The problem at this site is how to cover a mixed surface of aromatic rings, helix side chains and scattered charges without leaving gaps or burying a polar group that has no partner. The target is a DUF6876 domain-containing protein from Chryseobacterium sp., and the binder is a nanobody. All structures and outcomes here are model predictions, untested by experiment.

Target: MKNPGISANEFYNHLSGTEQYYTYFFGFVFTDGVKIIAEEEQCFWLIDCIVSYQLSEKFRQEEFQVWKLERVKETQFRLTATDGNNKVLATQDIPFSDFFFNEFTIWKEGNVLLLPIEH

Starting nanobody: QVQLQESGGGLVQAGGSLKLSCTASGLTPSVRMLGWFRQIARKKREFVASIILSTGFINYLDSVKGRFIISRDDAKNTLYLQMNSLKPEDTAVYYCAAFVYLDYGDVFLYEDYWGQGTQVTVSS

Predicted complex (target, then binder):
Amino acid sequence: MKNPGISANEFYNHLSGTEQYYTYFFGFVFTDGVKIIAEEEQCFWLIDCIVSYQLSEKFRQEEFQVWKLERVKETQFRLTATDGNNKVLATQDIPFSDFFFNEFTIWKEGNVLLLPIEH
Amino acid sequence: QVQLQESGGGLVQAGGSLKLSCTASGLTPSVRMLGWFRQIARKKREFVASIILSTGFINYLDSVKGRFIISRDDAKNTLYLQMNSLKPEDTAVYYCAAFVYLDYGDVFLYEDYWGQGTQVTVSS
């Protein structure tokens, strides 16, 4: 049974590798794990948000990015991008989402969006 | 078959304002993002502003933040770009774009649609 007290990454920890890559906007691809979670949790809007930031050259040139969605309270979330070394690249308040889990982390590595466990 | 038509471009003095409009037809729920891009002469087309349709989340090019405002009117299927405090370096052809993703299980399609562009010229 789903429990919002764990991260989406923990709930979907069986998605530890990818068999194919799916083409997306702006030259990006995403993995099986990203696709499955985005479909099951109805959160392609998060993928859209991440790739929209890559339209800026300062983000695009950051080869590695950690994108973390975190519940602040109830339906309010915060999306934070870092470079993996605690440098904050962006913070985006999400005033409303019905996303089920309290946390979900996606990595951007070059033009690839993937789950940390798929690395 | 998304169709986009920009309007509202023209000649304006530095410090002035213009409001661009983009009327859209054929928008479907598969449209994920709308945006404004511009092409400055002899340069690559560059991102200006975007809005994610499902959340209303907006991004801006750093150099236009605080001066440009993207918005939309769903009833009229129209995307807007309010451009304030215009500078000569904002001179460009401005394009409206729509980004579509379709996933039919065994068929994955992404498409981008572009208008014809509208010229904005900012004189010093």
């Amino acid at each position: 049974m789903k429990n919002p007290g764990i991260s989406a990454n923990e709930f979907y920890n069986h998605l530890s590798g990818t068999e194919q890559y799916y083409t997306y906007f702006f030259g990006f691809v995403f993995t099986d794990g990203v696709k499955i979670i985005a479909e099951e949790e109805q959160c392609f809007w998060l993928i859209d948000c991440i790739v929209s930031y890559q339209l800026s050259e300062k983000f695009r040139q950051e080869e590695f990015q950690v994108w973390k969605l975190e519940r602040v309270k109830e339906t309010q979330f915060r999306l934070t991008a870092t470079d993996g070394n605690n440098k904050v690249l962006a913070t985006q308040d999400i005033p409303f989402s019905d996303f089920f889990f309290n946390e979900f982390t996606i990595w951007k590595e070059g033009n690839v969006l993937l789950l940390p466990i798929e690395h | 078959q998304v169709q986009l038509q920009e309007s509202g471009g023209g000649l304006v003095q530095a410090g002035g304002s213009l409001k661009l409009s983009c009327t859209a037809s054929g928008l479907t729920p598969s449209v994920r993002m709308l945006g404004w891009f511009r092409q400055i002469a002899r340069k690559k087309r560059e991102f200006v502003a975007s809005i994610i349709l499902s959340t209303g989340f907006i991004n801006y090019l750093d150099s236009v933040k605080g001066r440009f405002i993207i918005s939309r009117d769903d009833a009229k299927n129209t995307l807007y770009l309010q451009m304030n405090s215009l500078k000569p370096e904002d001179t460009a052809v401005y394009y409206c774009a729509a980004f579509v993703y379709l996933d039919y299980g065994d068929v994955f399609l992404y498409e981008d649609y572009w208008g014809q562009g509208t010229q904005v010229t900012v004189s010093s």

Numbering runs sequentially along each chain, not by an antibody scheme. Mutations are always in the binder, and each variant is built on and compared with the reference, the best design so far.

At the start, the binder's CDR3 lies against the target's strand residues Y22 to F25, its CDR2 against the target helix running through W45, D48, C49 and S52, and R32 of its CDR1 bridges the two regions.

Introducing I52F/F108Y/Y110G is predicted to lower binding sharply. Glycine gives up the tyrosine's packing on target T23, Y24 and F25, and F52 shifts from target C49 toward S52. Y108 gains a hydrogen bond to target E39 but leaves Y22. Lost packing is a likely cause, though no single mutation can be blamed.

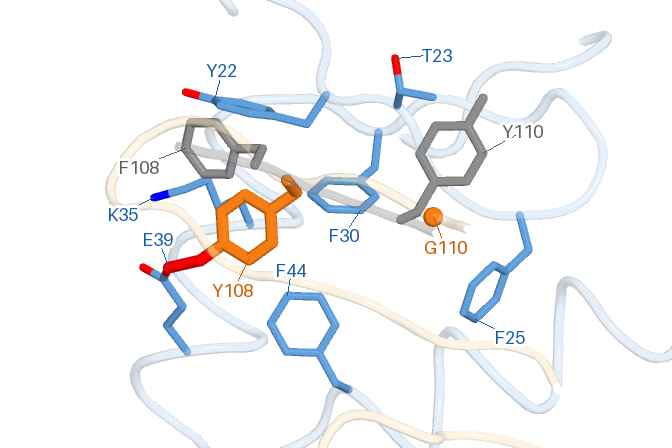
F108Y and Y110G near target Y22, F25, K35 and E39, with old side chains gray, new ones orange and target residues blue. Here and below, any dashes link polar atoms that lie close in one sampled model; the discussion ignores those that don't recur across predictions.

Predicted binding with I52F/N59Q worsens greatly. Q59 still hydrogen-bonds to target S52, now through the backbone, while F52 again loses target C49. The mutation shared with the previous variant is the suspect: a rigid ring may not fit where isoleucine sits against the helix.

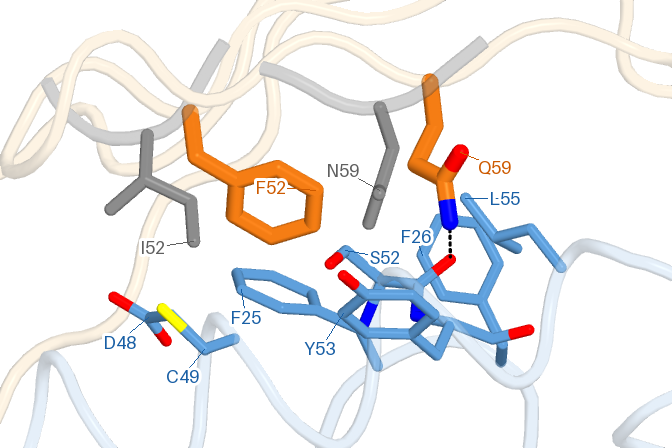
I52F and N59Q beside target D48, C49 and S52.

The S54V variant's predicted binding parallels the reference. Serine and valine both only graze target W45, so the added hydrophobic surface apparently has little to cover.

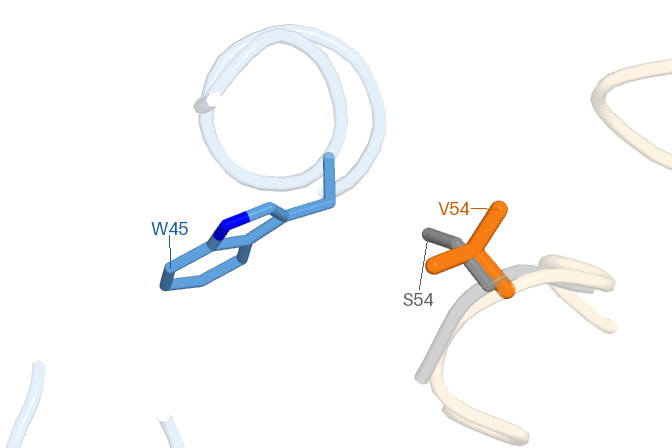
S54V near target W45.

Introduce S54R/Y101R and the model gives no real shift in binding. R54 reaches target W45, and R101 keeps the tyrosine's contacts with target Y24 and F44. Arginine's long stem and flat head can plausibly stand in for a ring.

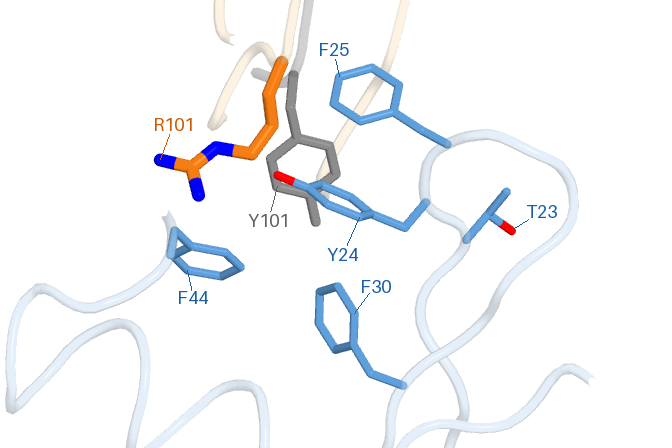
Y101R among target Y24, F25 and F44.

Introducing S54R/Y101L/D103S should leave predicted binding intact. L101 packs on target Y24 and F25, while R54 finds no steady partner this time. S103 removes a negative charge near target E39, and binder D106 pairs with target K35, yet these seemingly helpful changes bring no net gain.

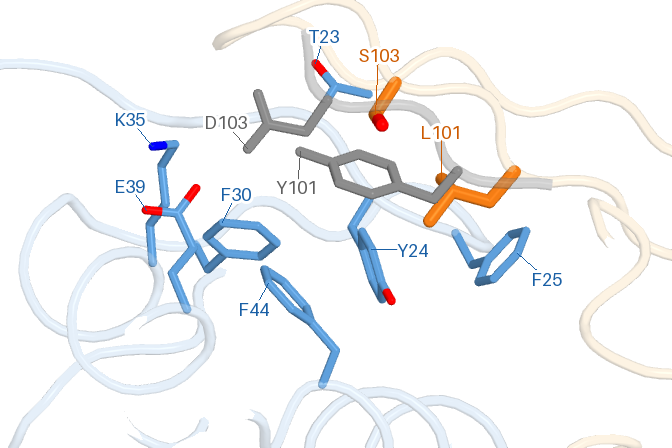
Y101L and D103S with target Y24, F25, K35 and E39.

Computed binding with R32K/V100I/E111F worsens. R32 forms a salt bridge with target D48 and a hydrogen bond to target Y24, whereas lysine keeps only the packing on F25. Positions 100 and 111 hardly meet the target before or after. The likeliest explanation is that lysine preserves the charge but lacks arginine's reach and spread of hydrogen-bond donors.

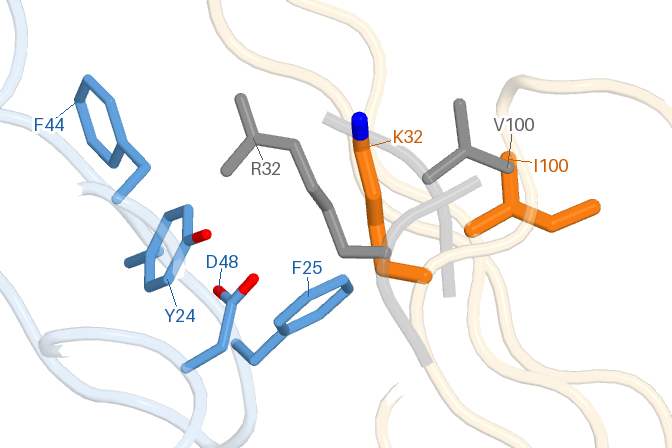
R32K and V100I with target Y24, F25 and D48.

The I52F/F57Q/F99D variant falls far below the reference in predicted binding. The model cannot place it reliably, so its contacts are unknown. It repeats I52F and puts polar groups in place of rings that cover target C49, Y53, F25 and F26, any of which could contribute.

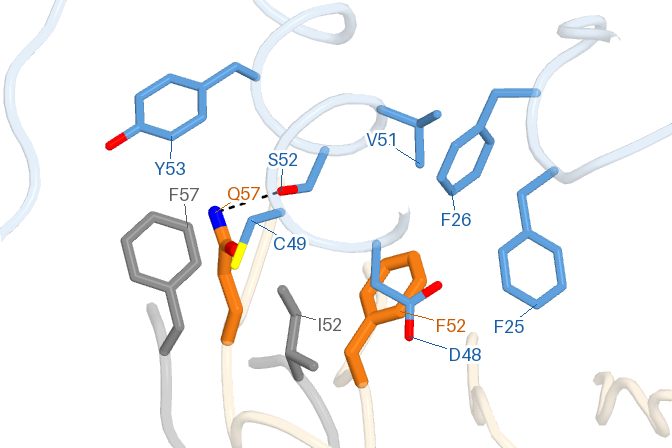
I52F and F57Q near target D48, C49 and Y53.

Introduce S50N and the result is an improvement in predicted binding. Serine scarcely reaches target S52, but the longer asparagine hydrogen-bonds to it, probably supplying a well-placed partner for that hydroxyl. Binder M33 also gains packing on target F25. S50N is carried forward in the new reference.

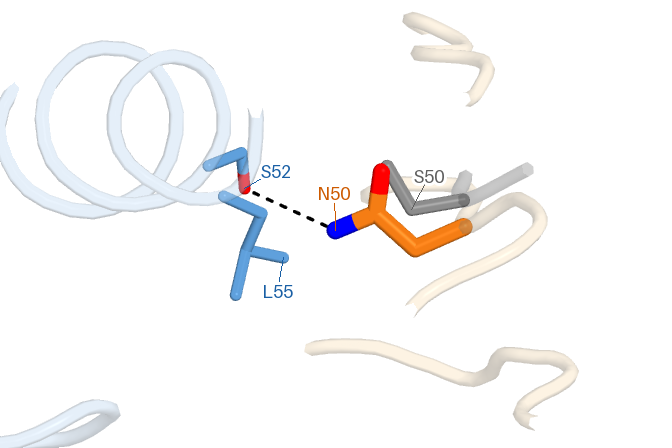
S50N beside target S52 and L55.

Introducing V100F/Y101F/F108E is expected to leave binding unchanged. F101 extends its packing to target F30 and F44, while F100 remains peripheral. E108 leaves target Y22 and forms a salt bridge with K35, but also sits near the like charge of E39. Gains and costs may cancel.

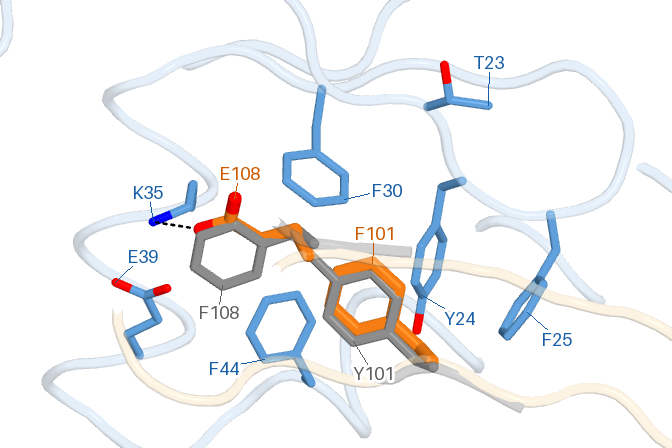
Y101F and F108E with target F30, K35, E39 and F44.

Modelled binding with N59T/Y101V holds. T59 packs on target S52, which the asparagine now only brushes, and V101 retains target Y24 and F25. Binder F108 spreads onto target Y24, F30 and F44, perhaps using room left by the smaller valine.

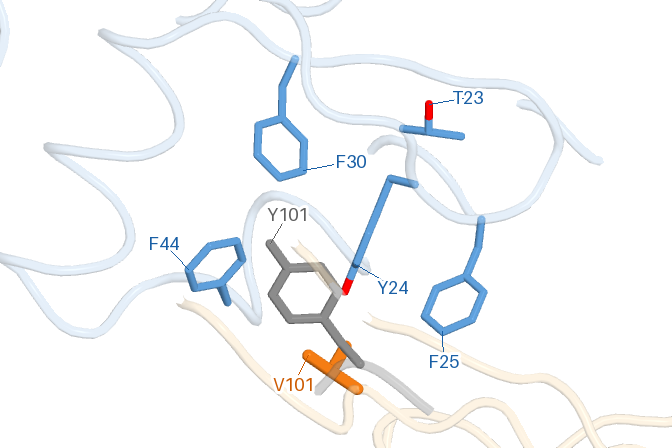
Y101V against target Y24 and F25.

The F57V/N59M/Y101D variant matches the reference in predicted binding. V57 keeps target C49 and trades I94 for Q92, while M59 packs on target S52 and Y53. D101 largely withdraws from the target's rings. Either that packing matters little or the new contacts at 59 compensate.

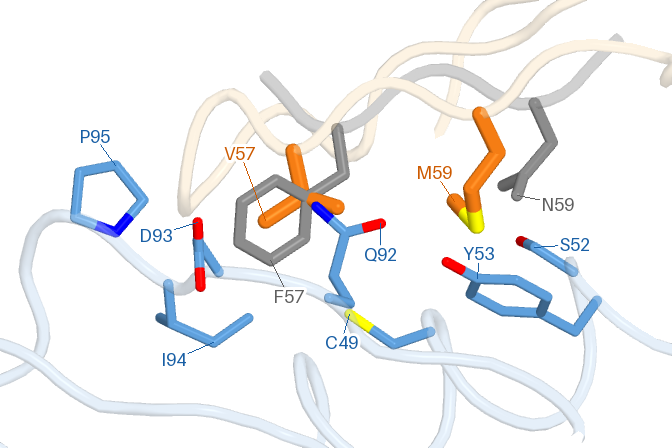
F57V and N59M with target C49, S52, Y53 and Q92.

Introduce F108V and no shift in binding is predicted. Valine keeps target Y22 but releases K35, which pairs with binder D103. An aromatic ring appears dispensable at 108.

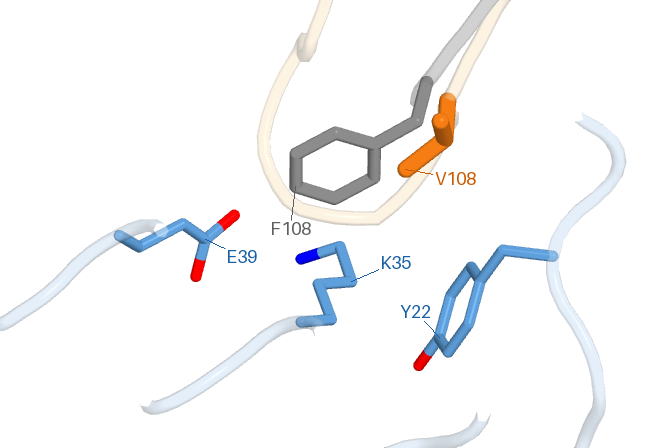
F108V near target Y22, K35 and E39.

Introducing Y101M/Y110V is predicted to raise binding substantially. Both new side chains still pack on target Y24 and F25, and position 110 lets go of T23. Elsewhere, binder D62 forms a salt bridge with target K58, the backbone of binder G105 hydrogen-bonds to target K35, and binder F108 reaches target F30. Slimmer side chains may let the nanobody settle better, though neither mutation is tested alone. Both enter the reference.

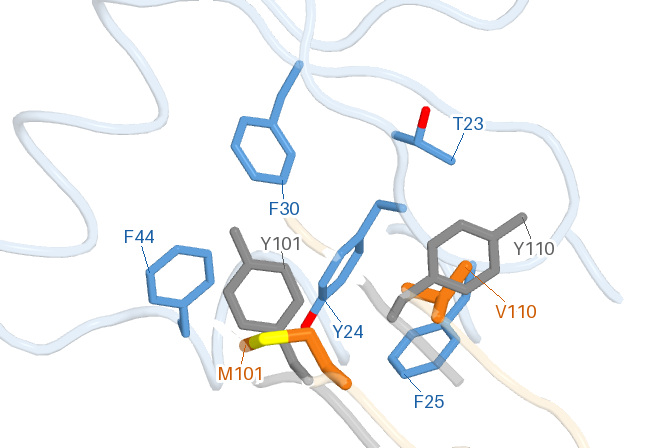
Y101M and Y110V against target T23, Y24 and F25.

Predicted binding with F57Y/D103R/V110L worsens. Locally the changes look attractive: Y57 adds target C49, R103 replaces repulsion from target E39 with a salt bridge, and L110 regains target T23. However, binder M33, F37 and D62 lose their respective contacts with target D48, L55 and K58. The added bulk may tilt the binder away from the helix.

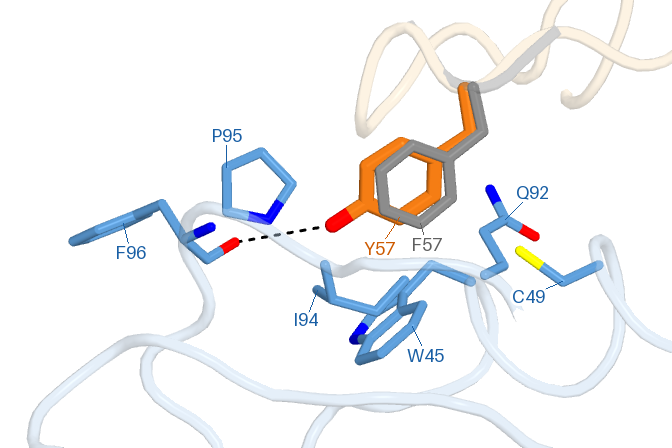
F57Y with target W45, C49 and I94.

The I52V/F108V variant's computed binding parallels the reference. V52 keeps target D48 and C49, and V108 loses F44 while holding the target's Y22, F30 and K35. Since valine preserves the C49 contact that phenylalanine loses, position 52 seems to suit a compact, branched side chain.

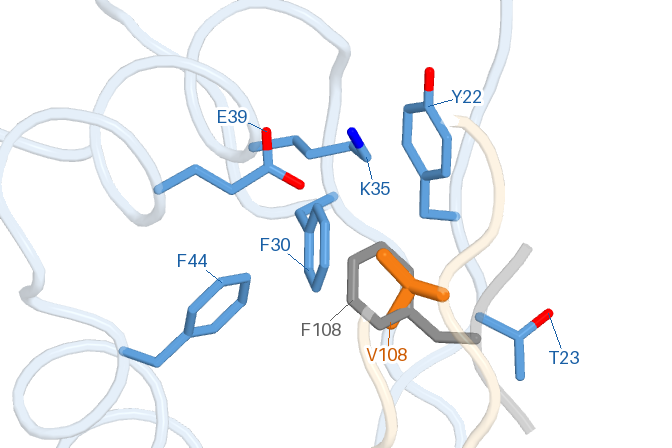
F108V among target Y22, F30, K35 and F44.

Introduce D106G and predicted binding stays level. Aspartate and glycine both merely skim the target. The backbone hydrogen bond from binder G105 to target K35 disappears, which suggests that this bond is not essential.

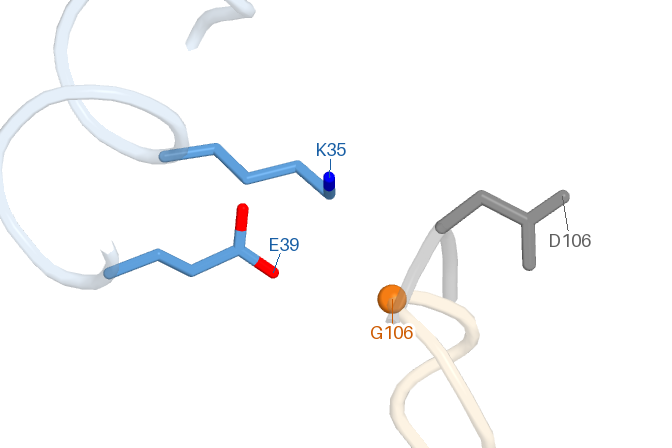
D106G near target K35 and E39, with the old binder laid onto the new pose.

Introducing N59H/F99Y is expected to leave binding intact. H59 turns glancing contacts into packing on target C49, S52 and Y53 and a hydrogen bond to Q92. Y99 covers target F25 and F26 as phenylalanine does. The contacts do not explain why the richer interface brings no gain.

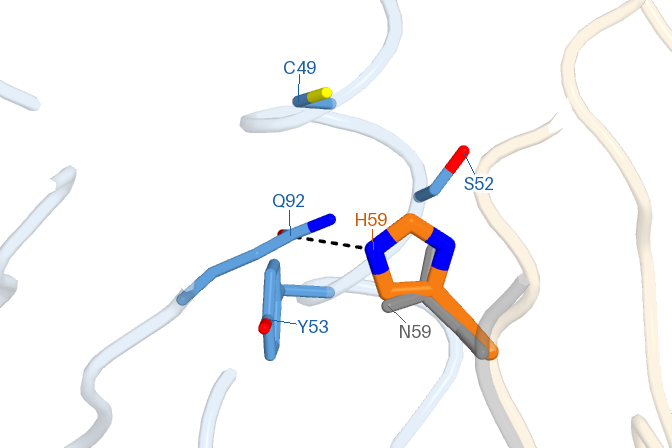
N59H with target C49, S52, Y53 and Q92.

Modelled binding with M33I/F57L/N59I improves. I33 keeps target F25, F26 and D48, L57 keeps target W45 and I94, and I59 packs on target C49, S52 and Y53, where asparagine makes little contact. Binder R32 hydrogen-bonds to target Y24, and binder N50 and I52 add packing on the helix. A closer aliphatic fit is a reasonable inference, but the credit belongs to the set, and all three are kept.

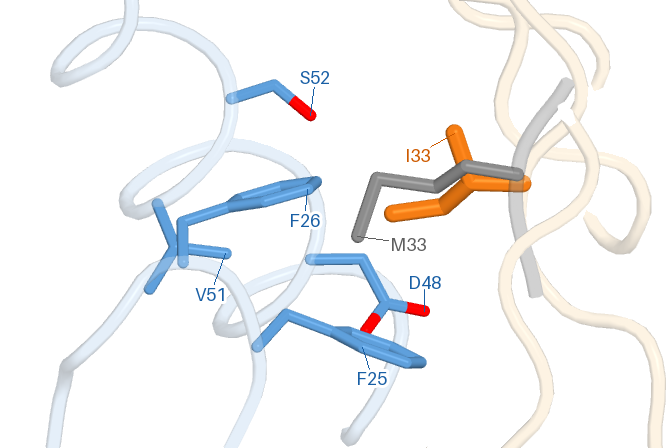
M33I against target F25, F26 and D48.

This design, carrying M33I/S50N/F57L/N59I/Y101M/Y110V, is the best overall. Its predicted binding is far better than that of the start, and its interface is modelled with confidence.

Final nanobody: QVQLQESGGGLVQAGGSLKLSCTASGLTPSVRILGWFRQIARKKREFVANIILSTGLIIYLDSVKGRFIISRDDAKNTLYLQMNSLKPEDTAVYYCAAFVMLDYGDVFLVEDYWGQGTQVTVSS

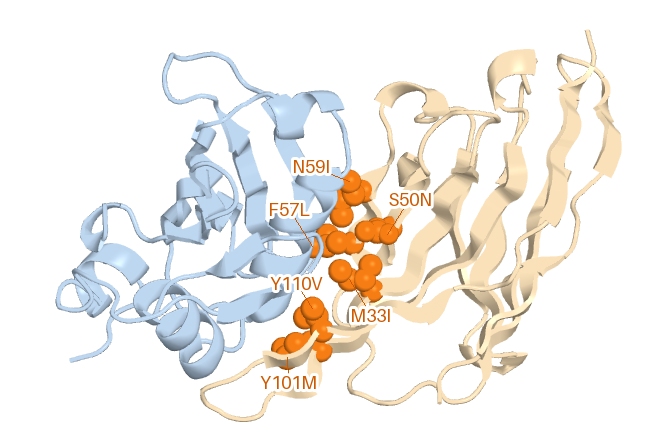
The final complex, with the target pale blue, the binder pale orange and side chains that differ from the start as orange spheres.

The predictions favor a binder that covers the target's Y24, F25 and F26 with moderately sized nonpolar side chains: isoleucine at 33, methionine at 101 and valine at 110, alongside an aromatic ring at 99. Along the target helix, they favor isoleucine or valine at 52, leucine at 57 and isoleucine at 59, with the framework's F37 and F47 on target L55. The preferred polar anchors are R32, linking target Y24 and D48, and N50 on target S52, the only gain traced to a single mutation. The binder's D62 adds a salt bridge to target K58.

Positions 54, 100, 106 and 108 tolerate the substitutions tried, as does 101, so methionine there is supported only in company with V110. The changes to avoid are phenylalanine at 52 above all, then lysine at 32, aspartate at 99 and glycine or leucine at 110, although each is seen only in combination. New salt bridges to target K35 or E39 do not by themselves signal better predicted binding; the predictions appear to reward a fit that keeps both the strand and the helix engaged.